The target is a bacterial phospholipid/glycerol acyltransferase domain-containing protein.

Target sequence: MQKFLKLLLKIMGWRVMEPPVPEPKCIILGVPHTSAWDFIISLLYYNSEGHKAYVMVKDSFFRWPFGRPLRALGGIPVKQGKGANLVLQVIKEFQSREILHLAIAPEGTRKATERWKTGFHTIARAANVPVYLGYFDWKRKEIGRGEKFELTDDVQGDLKRIRQYYKDKGVVGKHPEKFTPGSDLE

Starting binder sequence: SPIEEALAFAKELIAEGPKSDEKKEEKLMKFLEKYKDKLRDGSDDGLIIVVIALYAYAIVRKLRRRQ

All structures and binding changes described here are computational predictions, not experimental observations.

What does L47P+V50F+Y55E do to the starting binder? In its third helix, L47 touches target W37 and I40, V50 touches target L8 and W37, and Y55 lies against target P69 while hydrogen-bonding to R68.

Prediction: The variant is strongly disfavored by the calculation, which finds no reliable bound arrangement. Proline may disrupt the helix, but the replacements cannot be judged separately.

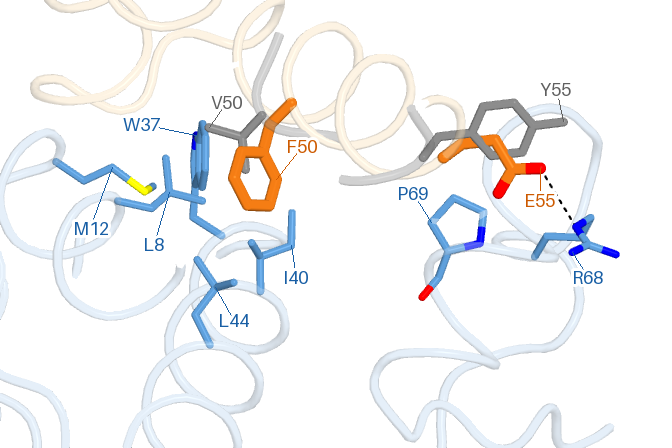
V50F and Y55E near target L8, W37, R68 and P69, with old side chains gray, new ones orange and target residues blue. These views use one predicted model apiece and draw its polar contacts as dashes; only those that persist from model to model count as bonds in the text.

Can lysine stand in for binder L54, a third-helix residue resting on target L44, as in L54K?

Prediction: Computed affinity falls sharply. K54 lies among target L5, L44 and L73, where burying a charge is probably costly.

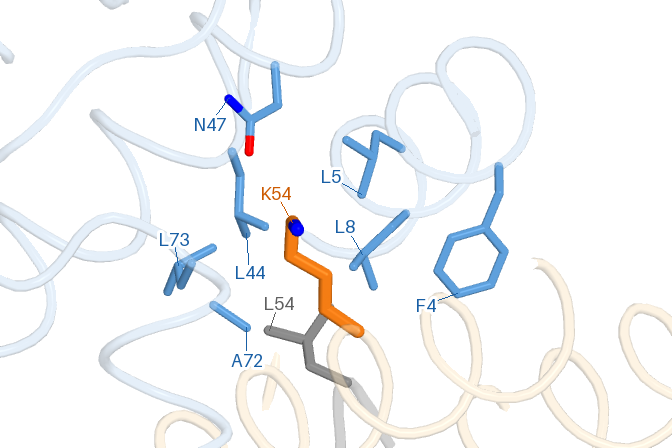
L54K among target L5, L44 and L73.

How does R40W fare? In the binder's second helix, R40 hydrogen-bonds to the backbone of target K10 and I11 and leans on I11 and M12.

Prediction: It scores below the starting design. W40 touches target M12 and G13 and keeps a backbone bond to K141, but the bonds to K10 and I11 disappear, which likely explains the drop.

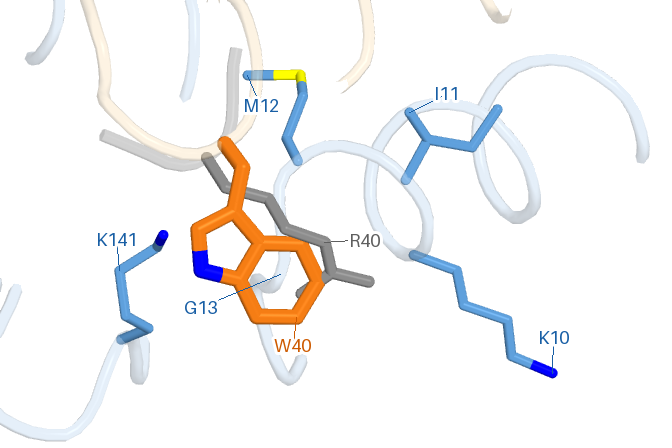
R40W beside target K10, I11, M12, G13 and K141.

What follows from M29L+Y57I? The binder's second-helix M29 touches target F4 and L7, while its third-helix Y57 touches target M1 and F4 and hydrogen-bonds to the M1 backbone.

Prediction: The pair is favored by the calculation and becomes the best design so far. L29 additionally reaches target L8 and I11, while I57 keeps its neighbors without the hydrogen bond. Branched leucine may fit this nonpolar helix face more closely, though either replacement could be responsible.

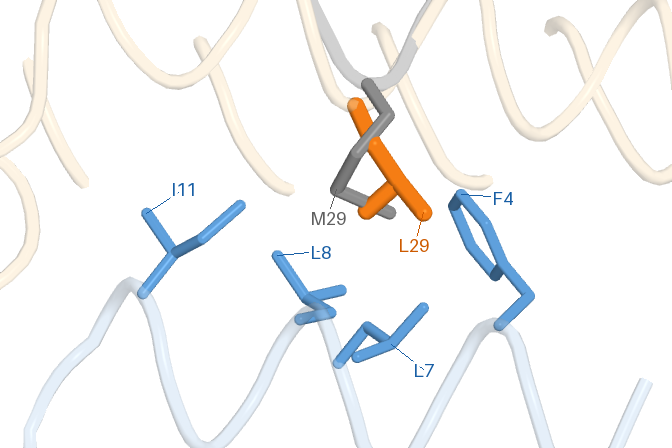
M29L against target F4, L7, L8 and I11.

What happens when V51M is added? Binder V51, in the third helix, sits against target P65, F66 and P69.

Prediction: Modelled affinity rises, and M51 is carried forward. It contacts target I40, F66, P69 and L70, suggesting that a longer, flexible side chain fills this hydrophobic patch better. Binder A58, I59 and K62 also come near target R68.

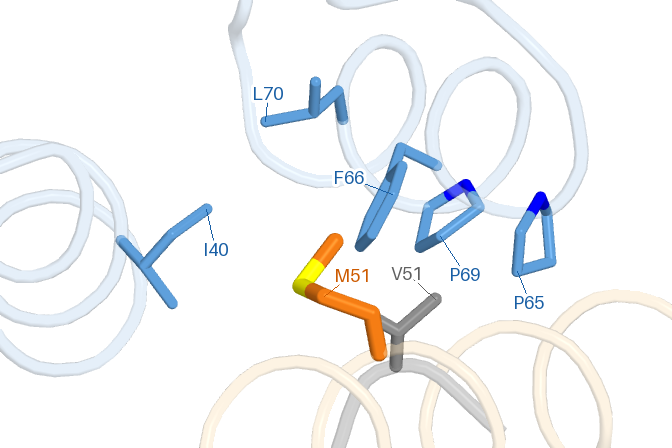
V51M among target I40, P65, F66, P69 and L70.

Does K62R matter, given that the binder's third-helix K62 sits near the likewise positive target R68?

Prediction: The variant scores about level with the best design so far and is not kept. R62 touches target R68, but the like charges remain close.

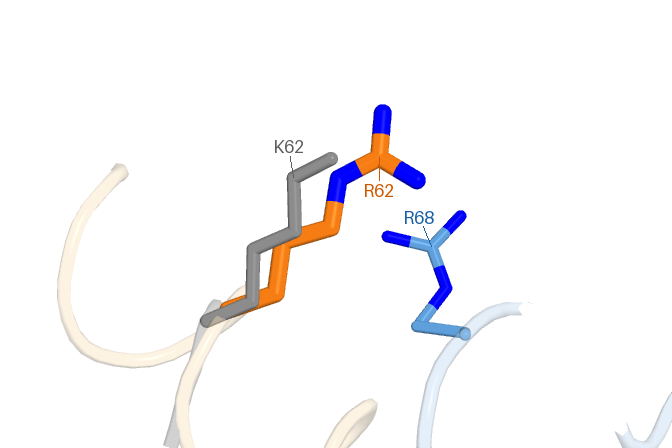
K62R next to target R68.

How does the binder's third helix take D44L+A58W+R61I? D44 has no lasting target contact, A58 touches target R68, and R61 touches target M1.

Prediction: The combination is predicted to weaken binding. L44 still has no steady partner, I61 stays on target M1, and W58 covers target R68 and P69. Binder M51 and L54 lose their contact with P69, so the bulky ring may displace them.

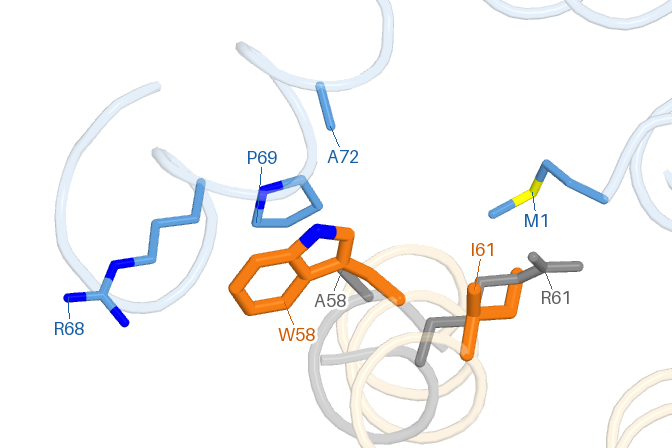
A58W and R61I near target M1, R68, P69 and A72.

What about E25V+R40F+G42K? The binder's second-helix E25 touches target F4, R40 bonds to the backbone of target K10 and I11, and loop residue G42 bonds through its backbone to target W37 and K174.

Prediction: This variant scores far below the best design so far, with no trustworthy placement on the target. Losing arginine's hydrogen bonds or glycine's backbone freedom could contribute.

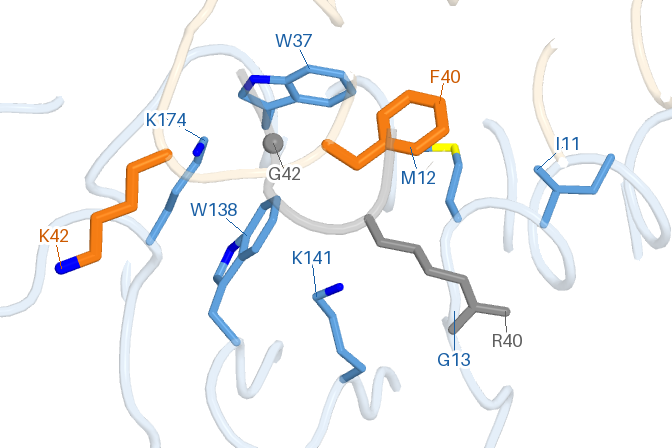
R40F and G42K near target I11, M12, W37, K141 and K174.

Can other polar residues replace binder arginines, as in R40K+R61N? R40 bonds to target K10 and I11 and lies along M12 and G13, while R61 rests on target M1.

Prediction: The pair is disfavored by the calculation. K40 keeps the charge but loses the bonds to target K10 and I11, and N61 only grazes target M1. Charge alone seems unable to reproduce arginine's bonding, although either loss may matter.

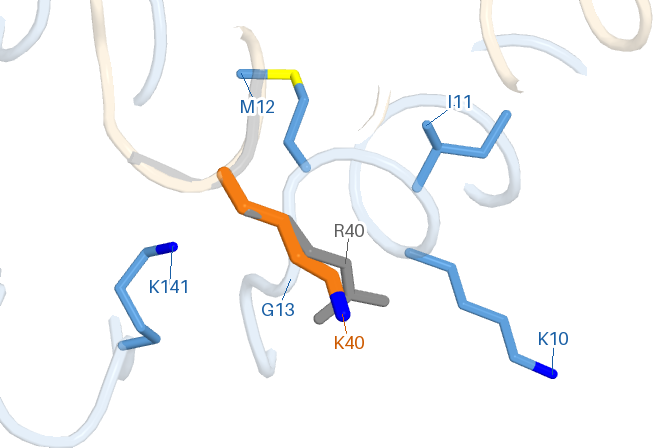
R40K beside target K10, I11, M12, G13 and K141.

What is the effect of G42W+M51W? The backbone of binder G42 bonds to target W37 and K174, and binder M51 nestles among target I40, F66, P69 and L70.

Prediction: Expected affinity falls steeply, and no dependable complex emerges. Tryptophan may be too large for the loop, the hydrophobic patch or both.

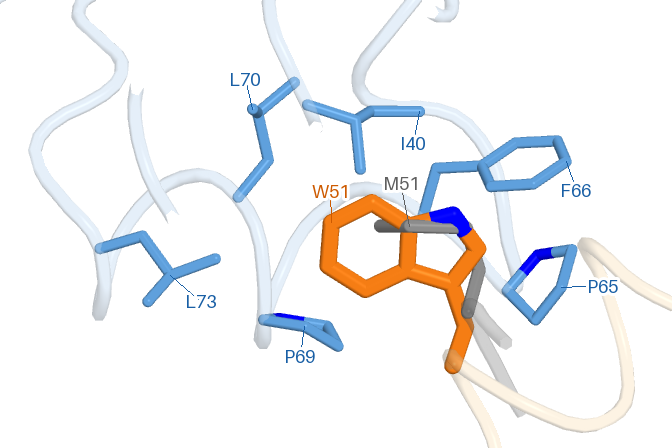
M51W among target I40, F66, P69 and L70.

Where does R40P lead? The binder's arginine bonds to the backbone of target K10 and I11 and touches M12 and G13.

Prediction: It is predicted to weaken binding greatly. P40 retains contact with target M12 and the backbone bond to K141, but loses the rest. Proline cannot donate hydrogen bonds and may also distort the second helix.

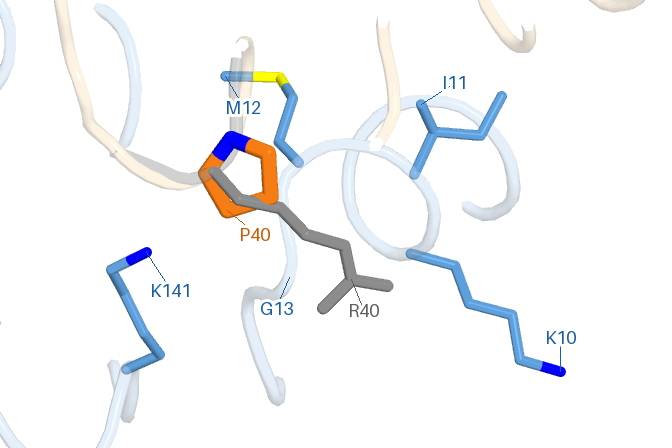
R40P beside target K10, I11, M12 and K141.

What does L47M change, where binder L47 lies against target W37 and I40?

Prediction: Computed affinity is essentially unchanged, and L47 stays. M47 also reaches target A36 and F66, a reminder that extra contacts need not bring a gain.

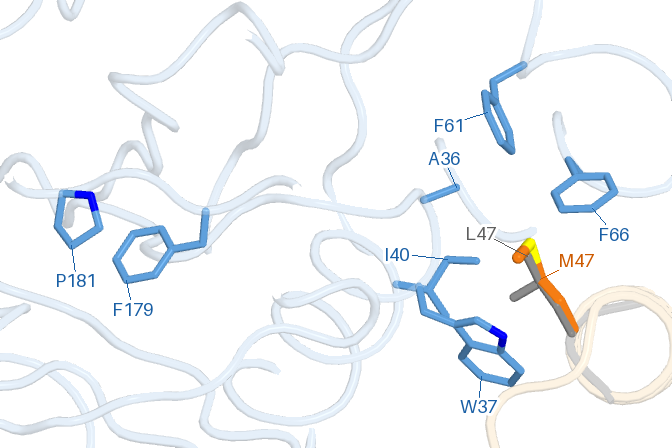
L47M near target A36, W37, I40 and F66.

How does D44E+K62E compare? Binder D44 has no steady partner, and K62 places a positive charge near target R68.

Prediction: It scores about the same as the best design so far and is set aside. E44 remains unengaged and E62 only brushes target R68, so the charge at binder position 62 appears to matter little.

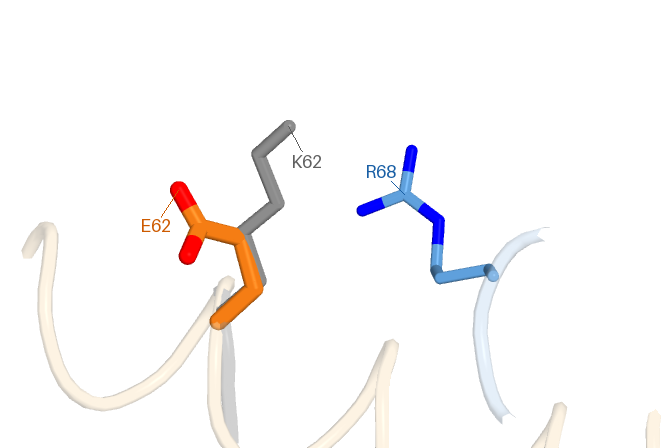
K62E next to target R68.

What comes of G46V, at a third-helix binder glycine in only faint contact with target W37?

Prediction: Modelled affinity falls. V46 still hardly meets target W37, while binder L47 loses target I40 and binder D44 gains a salt bridge to target K174. Valine may shift the helix, but the contacts give no clear explanation.

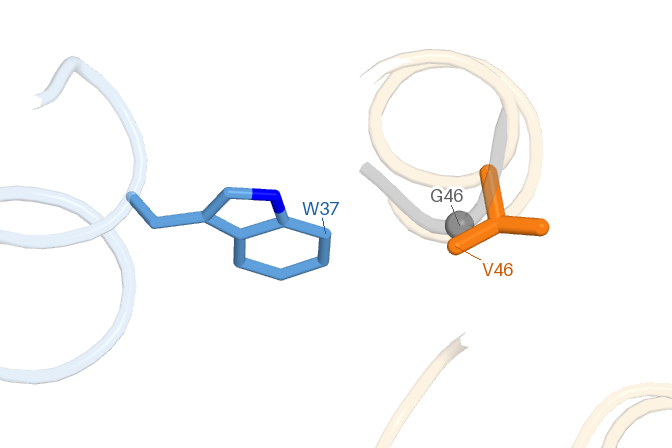
G46V near target W37.

How does E33H+L39V+L54M turn out? The binder's second-helix E33 and L39 touch target I11 and M12, respectively, and L54 touches target L44 and P69.

Prediction: The variant scores below the best design so far. H33 nearly loses target I11, V39 keeps M12, and M54 trades target L44 for F4, L5 and L73. Looser packing at I11 or L44 is a possible cause.

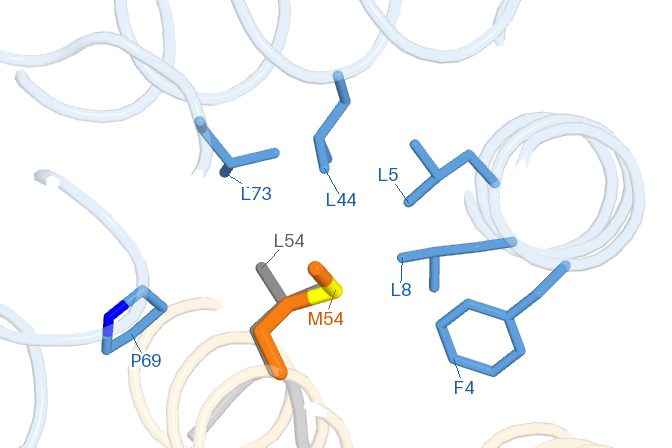
L54M among target F4, L5, L44, P69 and L73.

What results from L7K+Y55N+A58V? The binder's first-helix L7 skims target W64, Y55 now hydrogen-bonds to W64 and lies across target P65, R68 and P69, and A58 touches R68.

Prediction: The combination is predicted to strengthen binding and is kept. K7 rests on target W64, N55 hydrogen-bonds to target R68, and V58 touches R68 and A72. Binder M51, I52 and L54 gain contacts too, so the third helix may settle more closely, though no single replacement can be credited.

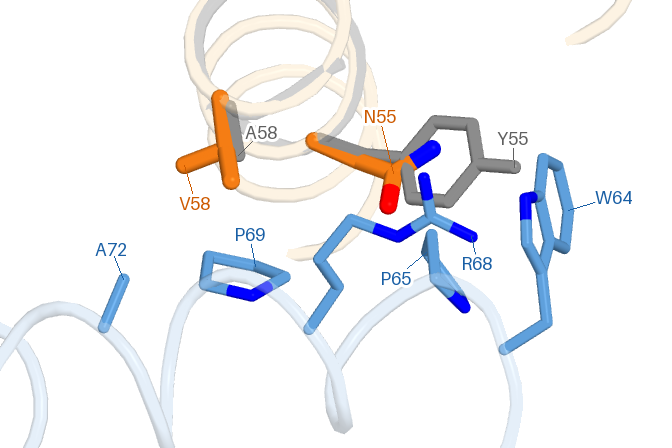
Y55N and A58V near target W64, R68, P69 and A72.

The best design overall carries L7K+M29L+V51M+Y55N+Y57I+A58V and scores far above the start, with a confidently modelled interface.

Final binder sequence: SPIEEAKAFAKELIAEGPKSDEKKEEKLLKFLEKYKDKLRDGSDDGLIIVMIALNAIVIVRKLRRRQ

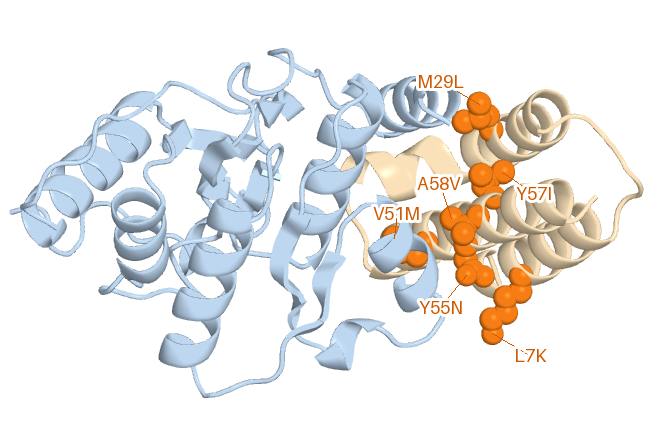
The final complex, with the target pale blue, the binder pale orange and side chains that differ from the start as orange spheres.

Against this target, the predictions favor a mostly hydrophobic interface held in place by hydrogen bonds. Binder L29 and I57 cover the nonpolar stretch from target M1 to I11, while binder L47, V50, M51 and L54 cover target W37, I40, L44, F66 and P69. Medium-sized nonpolar side chains suit these positions. Methionine at 51 is the only replacement favored on its own, and leucine and methionine serve about equally at 47. Near target R68, asparagine at 55 and valine at 58 are favored as a set with lysine at 7.

For the polar anchors, the predictions favor keeping binder R40, which bonds to the backbone of target K10 and I11, and probably G42, whose backbone bonds to target W37 and K174. Binder position 46 does better as glycine than as valine, while 62 appears to accept either charge.

The predictions argue against lysine at binder position 54 and against replacing R40, especially with proline. Proline at 47 and large aromatic rings at 42, 50, 51 or 58 also warrant caution, although they appear only alongside other replacements.